Student: What surface of the target does the binder cover?

Tutor: One face of a beta sheet and its neighbouring loops. The target is an Ig-like domain-containing protein from the coelacanth Latimeria chalumnae, possibly just one domain of it.

Student: The target sequence is: FSPEKIQGDTVFQQDSILTVKEKEDVKLHCNFTTADLSPYLFWYQQYPGDSLKYILRKNKNGIDDKATGFNRFDAQLERDNTIILKIESVEVKDAAVYYCALSRT

The starting minibinder is: ESYPRLDANMWPFILAFFQRLFPGVSPEEIREVLEELVRTGRLEFFYDEERGKYLLPVGNVIYVADEFEELEDPLEEVFREYLEEWRRRNQ

This is the structural model for those sequences.
């Protein structure tokens, strides 16, 4: 596989599709590299045929914005430049494609 | 909520953008390839108005940018790959 490239920054996402086992907690991983000391990381959700739906934005200080309707969703930023989307008590409606993205400050 | 941004208002801008990226390709071929990319769903991008971001999904990642021009590298790659396929089919 090849990392997707914006100049100097890379994002690699191992799992973008959620298949559902109800009531389990799920973690989706995304690795990134960047020269930005305080990058913003985003998660978006997409059902087939639909537009991308914003979930949340996070930097090293915490989640600084989260969309209405995503109460069961959270994110954690690891020291190894991994951001993890966490979905508690997964429901059938959570079956979708999930994208992580990196944006400079 | 984002919305699809490859629409009639943006179409002339998109055509000019790719013509500048690929000056060795005729404007007619640029248009034909882009129309096929859109028709087959291989090129689609969105604008998230509340965050002021262009969103370009490619494979299992999404590129996020304040300005459309910041998406030049992934857009060039998508078009170049498809142009090669297009030319093989239309030998």
């Amino acid at each position: 596989f090849s990392p997707e490239k914006i100049q100097g920054d890379t994002v690699f996402q191992q799992d973008s599709i959620l298949t559902v086992k109800e009531k389990e907690d799920v973690k989706l991983h995304c690795n990134f590299t960047t020269a930005d000391l305080s990058p913003y990381l985003f998660w978006y959700q997409q059902y087939p045929g639909d537009s991308l739906k914003y979930i949340l934005r996070k930097n090293k200080n915490g989640i600084d914005d989260k969309a209405t309707g995503f109460n069961r969703f959270d994110a954690q930023l690891e020291r190894d430049n991994t951001i993890i989307l966490k979905i508690e008590s997964v429901e059938v409606k959570d079956a979708a494609v999930y994208y992580c993205a990196l944006s400079r400050t | 909520e984002s919305y699809p941004r490859l629409d009639a208002n943006m179409w002339p801008f998109i055509l000019a953008f790719f013509q500048r990226l690929f000056p060795g390709v005729s404007p007619e071929e640029i248009r034909e390839v882009l129309e096929e990319l859109v028709r087959t769903g291989r090129l689609e991008f969105f604008y998230d108005e509340e965050r002021g971001k262009y969103l370009l999904p490619v494979g299992n990642v999404i590129y996020v940018a304040d300005e459309f021009e910041e998406l030049e590298d992934p857009l060039e790659e998508v078009f170049r790959e498809y142009l090669e396929e297009w030319r093989r089919r239309n030998q």

Tutor: Every structure and binding change here is computed, not measured. Each candidate makes swaps in the best binder so far, the parent sequence.

Student: The start has no reliable pose, so no contacts can be assigned. With R51M and G59I, both in loops, is it less sticky?

Tutor: Yes, less sticky by prediction. It still has no settled pose to explain why.

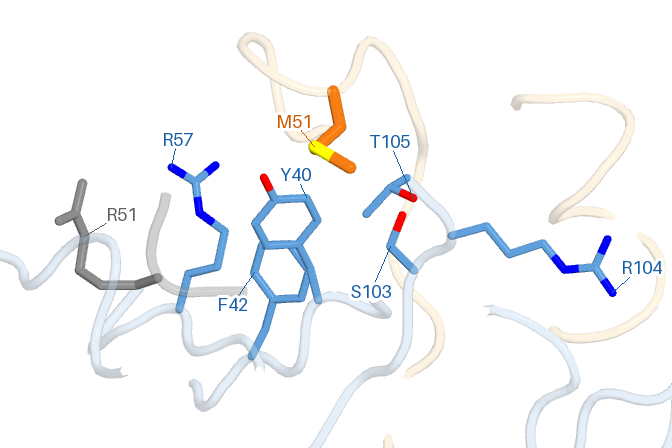
R51M near target F42 and R57, with the old binder laid onto the new pose; old side chains are gray, new ones orange and target residues blue. Here and below, any dashes link polar atoms that lie close in one sampled model; some don't hold up in repeat predictions, and the text doesn't count them.

Student: Which way does affinity move with L55I in strand 2 and P74Y in helix 3?

Tutor: Downward, the prediction says, and the placement remains uncertain.

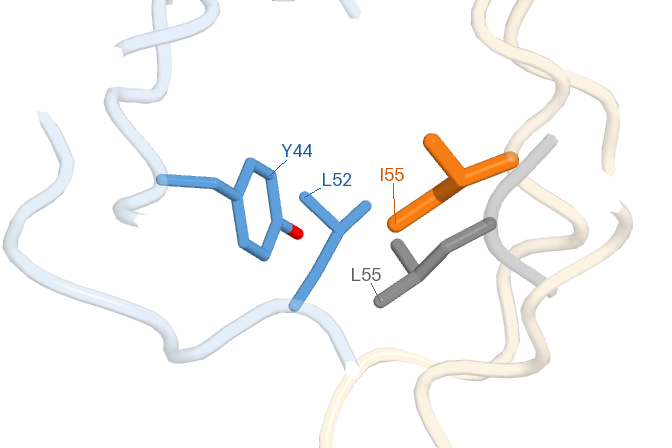
L55I with target Y44 and L52.

Student: What's the likely effect of the loop swaps E1Y and R51D?

Tutor: A predicted loss in binding, again without trustworthy contacts.

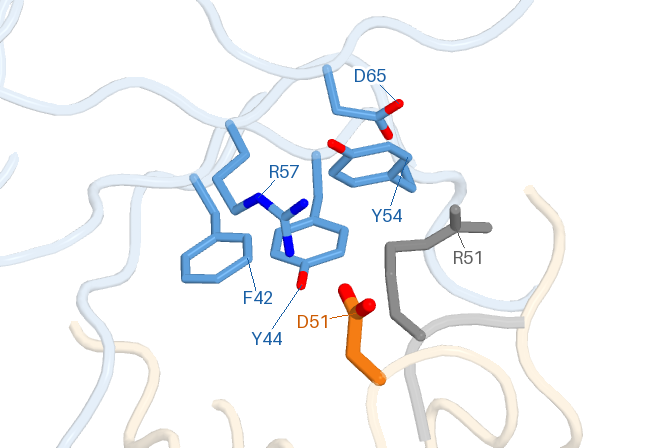
R51D with target Y54, R57 and D65.

Student: Could K53R and V58L, both in strand 2, cost some grip?

Tutor: Yes, the modelled grip loosens, though both are conservative. No clear pose emerges, so we keep the start.

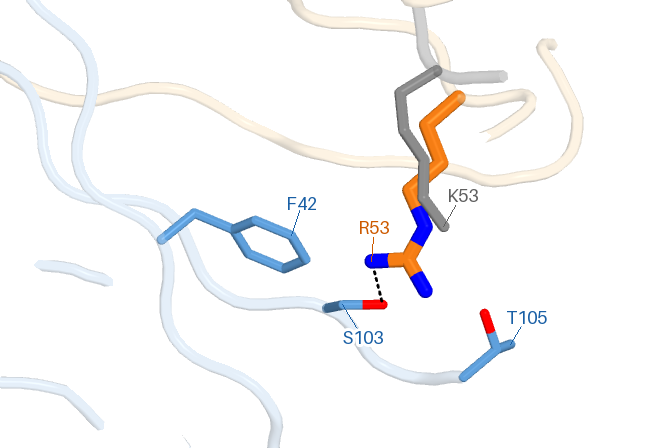
K53R with target F42, S103 and T105.

Student: Do V61Q in strand 3 and E77L in helix 3 give tighter binding?

Tutor: Yes, binding is predicted to tighten, and a credible pose appears. Q61 hydrogen-bonds to the backbone of target V11, which valine's side chain cannot do. L77 has no consistent contact, but either swap could be responsible. Both enter the parent sequence.

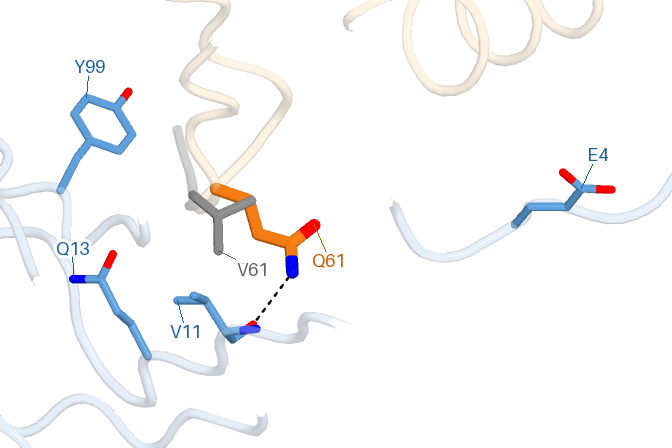
V61Q with target V11, Q13 and Y99.

Student: Binder P57 in strand 2 rests on target L52 and Y99, and V64 in strand 3 on target A101. Do P57R and V64L cost us anything?

Tutor: No, predicted binding improves, and both are kept. The pose shifts. R57 retains proline's partners, L64 reaches target F42 and S103 as well as A101, and binder I62 settles against target Y44. The longer leucine may fill this surface better, and losing proline may help the strand.

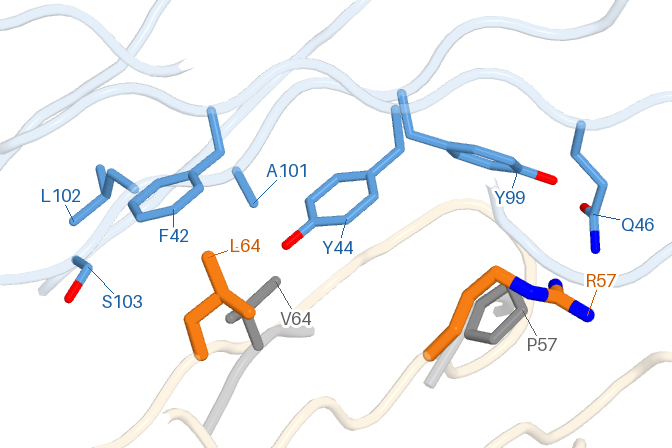
V64L and P57R with target F42, Y99, A101 and S103.

Student: Now R57E and L64N replace those same residues. Is the binder less sticky?

Tutor: Yes, far less in the prediction, and the pose becomes unreliable. Polar asparagine probably suits the greasy patch at target F42 and A101 poorly, though the charge reversal may also matter.

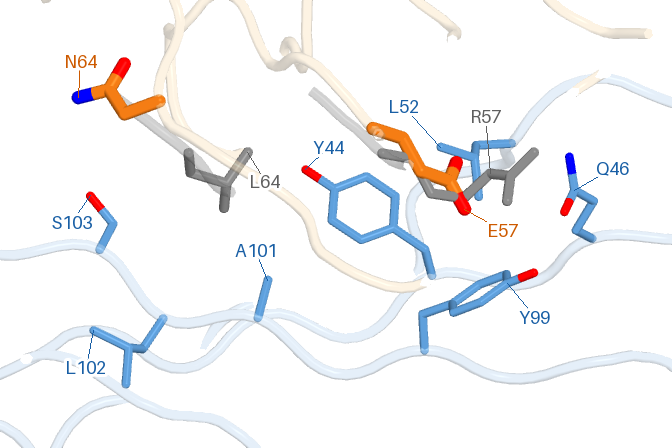
L64N and R57E, laid onto the earlier pose, with target L52, Y99 and A101.

Student: Binder I62, in strand 3, touches target Y44, L52, Y99 and A101, while R57 shares L52 and Y99. Where does affinity go with R57Q and I62V?

Tutor: Predicted affinity falls. Q57 loses target Y99 and V62 loses target Y44, suggesting that the shorter side chains leave gaps.

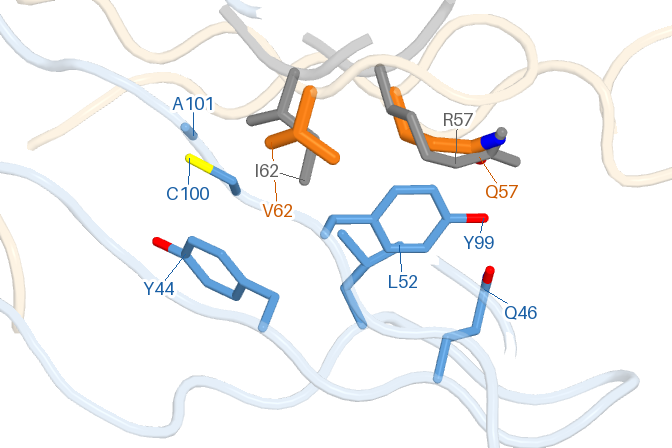
I62V and R57Q with target Y44, L52 and Y99.

Student: What about I62V with L64V, trimming the leucine that lies on target F42, A101 and S103?

Tutor: Expect a loss in binding. V62 again misses target Y44. V64 reaches Y44 and makes a backbone hydrogen bond with target R104, but gives up A101 and S103. Two valines seem too small to cover this patch.

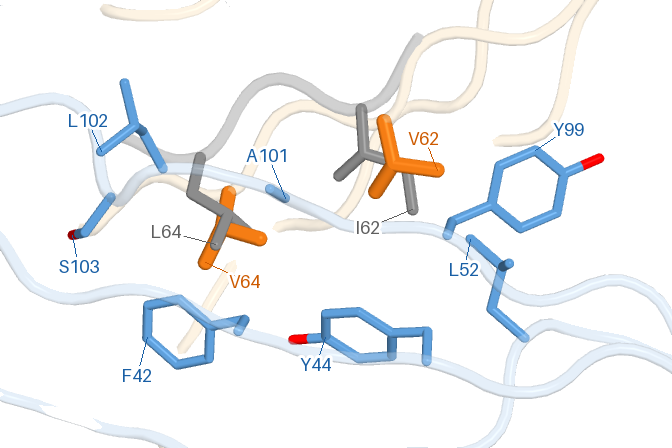
L64V and I62V with target F42, Y44 and A101.

Student: In the binder's loops, R5 hydrogen-bonds to the backbone of target D50, and R51 leans on target Y54. Could R5K and R51E weaken the grip?

Tutor: Yes, the computed grip loosens greatly, leaving no dependable pose. Glutamate may be repelled by target D65 nearby, but R5K could contribute.

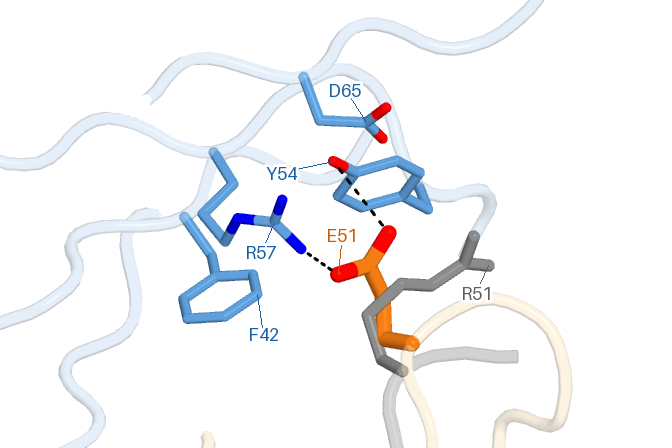
R51E with target Y54 and D65.

Student: Binder N60, also in a loop, only grazes target Q13 and Y99. Does N60Y, together with R51I at the Y54 contact, bind more tightly?

Tutor: No, predicted binding is weaker. Yet I51 touches target F42 and Y54, and Y60 lies against target S16, V97 and Y99. The added contacts don't explain the decline.

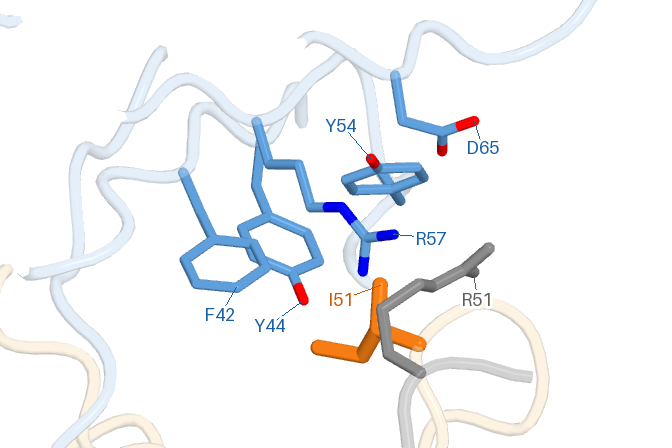
R51I with target F42, Y54 and D65.

Student: Is there a cost to R51L and I62F, replacing the arginine on target Y54 and the isoleucine amid target Y44, L52, Y99 and A101?

Tutor: Yes, a large predicted loss, with no convincing pose. Phenylalanine may be too bulky there, though the arginine is also gone.

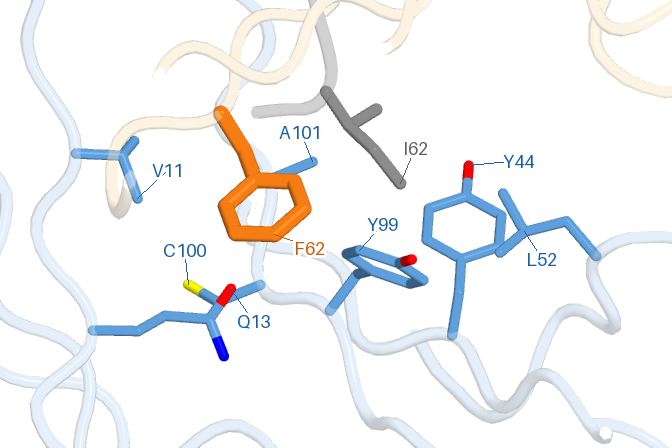
I62F with target Y44, L52, Y99 and A101.

Student: Binder L55 sits against target Y44 and L52, while P74 has no lasting contact. Do L55V and P74V make it less sticky?

Tutor: No, it is modelled as stickier, and both join the parent sequence. V55 only brushes its old partners, but V74 meets target I6, binder V58 meets target F1, and binder Q61 meets target P3. Nonpolar packing on the target's N-terminal segment may outweigh the lighter touch at 55.

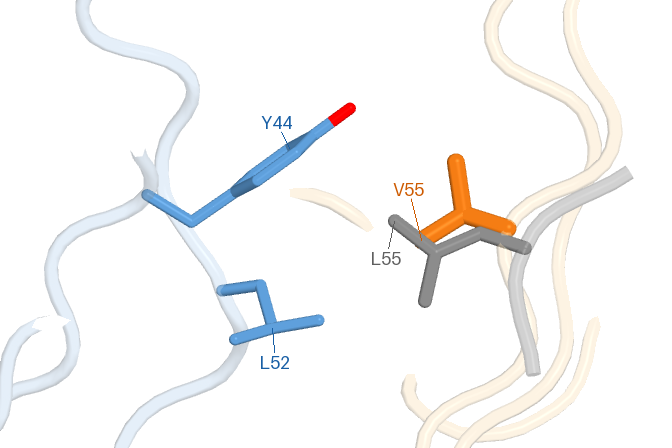
L55V with target Y44 and L52.

Student: In helix 3, V78 touches target F1. Y82 in that helix and E50 in a loop have no steady partner. Which way does affinity move with E50K, V78A and Y82F?

Tutor: Upward, as computed, so all three stay. A78 still touches target F1, while K50 and F82 find no regular partner. Binder R5 and E44 even lose hydrogen bonds to the target, so the contacts don't account for the gain.

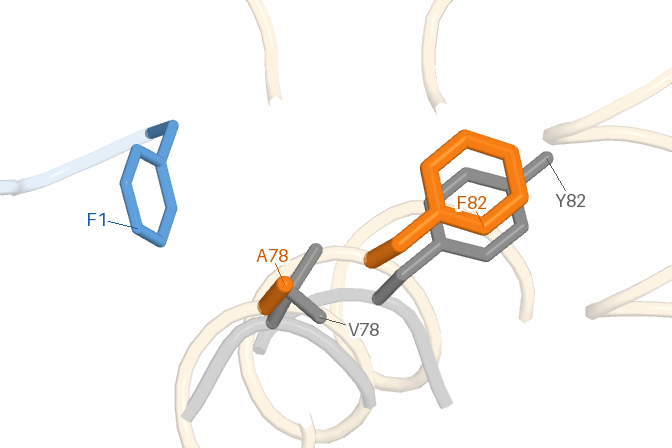
V78A and Y82F with target F1.

Student: Binder K53 hydrogen-bonds to target S103. L64 now contacts target F42, Y44, A101, L102 and S103, and pairs backbones with R104. What are K53G and L64F likely to do?

Tutor: Predicted binding drops steeply, and the pose moves. G53 loses contact, and F64 touches target I6, Y44 and A101 without the backbone bond. Binder R51 also loses target Y54 and a salt bridge to target D65. The ring may fit poorly, or glycine may loosen strand 2.

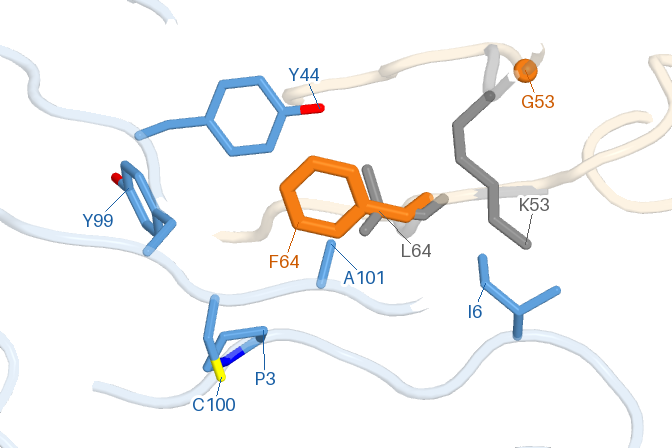
L64F and K53G, with the old binder laid onto the new pose, near target I6, Y44 and A101.

Student: Binder R5 now just skims target G49, and I62 has its usual partners. Could R5E with I62F cost grip?

Tutor: Yes, a great deal, by prediction. E5 skims target G49 and S51, and F62 keeps isoleucine's partners. However, binder R57 leaves target L52, L64 leaves target S103, and R51 loses its salt bridge. The ring may push its neighbours off, consistent with the earlier I62F candidate, though neither tests it alone.

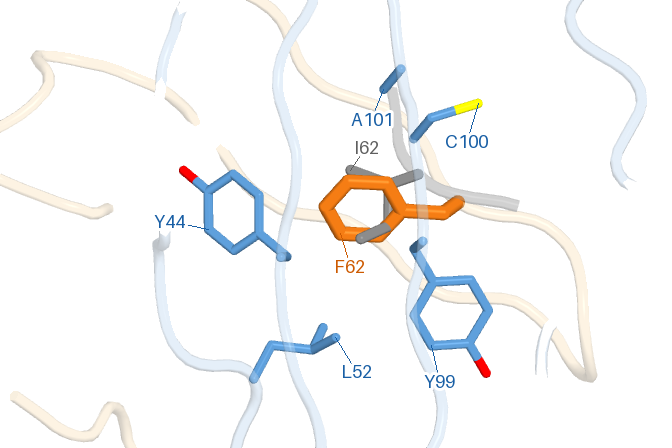
I62F with target Y44, L52, Y99 and A101.

Student: Binder A65, in strand 3, lightly touches target S103 and R104. E81, in helix 3, hydrogen-bonds to target S2 and forms a salt bridge with target K5. Do A65W and E81I tighten binding?

Tutor: No, modelled binding is much weaker. Neither new residue holds a contact, and binder V58, Q61 and Y63 let go of target F1 and P3. Isoleucine cannot replace glutamate's polar bonds, which plausibly frees that segment, though tryptophan's bulk may share the blame.

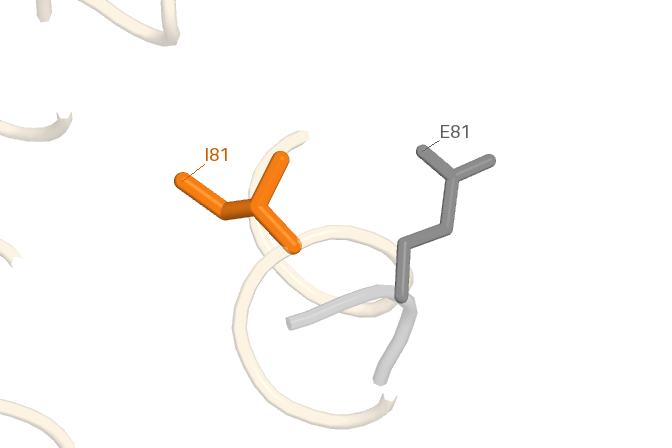
E81I, with the old binder laid onto the new pose and no target residue close enough to draw.

Student: Which design is best overall?

Tutor: The one carrying E50K, L55V, P57R, V61Q, V64L, P74V, E77L, V78A and Y82F. Its predicted binding is far better than the start's, with a confident interface.

Its sequence is: ESYPRLDANMWPFILAFFQRLFPGVSPEEIREVLEELVRTGRLEFFYDEKRGKYVLRVGNQIYLADEFEELEDVLELAFREFLEEWRRRNQ

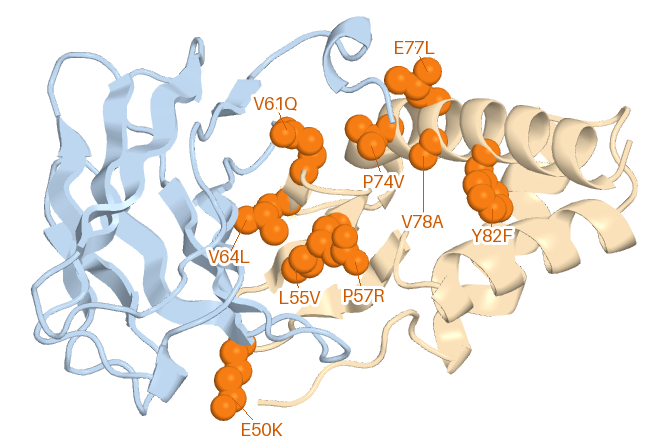
The final complex, with the target pale blue, the binder pale orange and side chains that differ from the start as orange spheres.

Student: So what does this target want from a binder?

Tutor: The predictions favor medium-sized aliphatic side chains at the centre: binder I62 on target Y44, L52, Y99 and A101, and L64 on target F42, Y44 and A101, with its backbone bonded to target R104. Binder R57 flanks them, lying on target L52 and Y99.

They also favor nonpolar cover for target F1 and I6, supplied by binder V58, Y63, V74, L77 and A78. Around the rim, charges complement the target: binder R51 pairs with D65, D73 with R104, and E81 with K5, while binder K53 hydrogen-bonds to target S103.

Since swaps always come in groups, the cautions are inferences: avoid valine or phenylalanine at binder positions 62 and 64, asparagine at 64, and giving up R51, K53, R57 or E81. Extra contacts alone do not guarantee better predicted binding.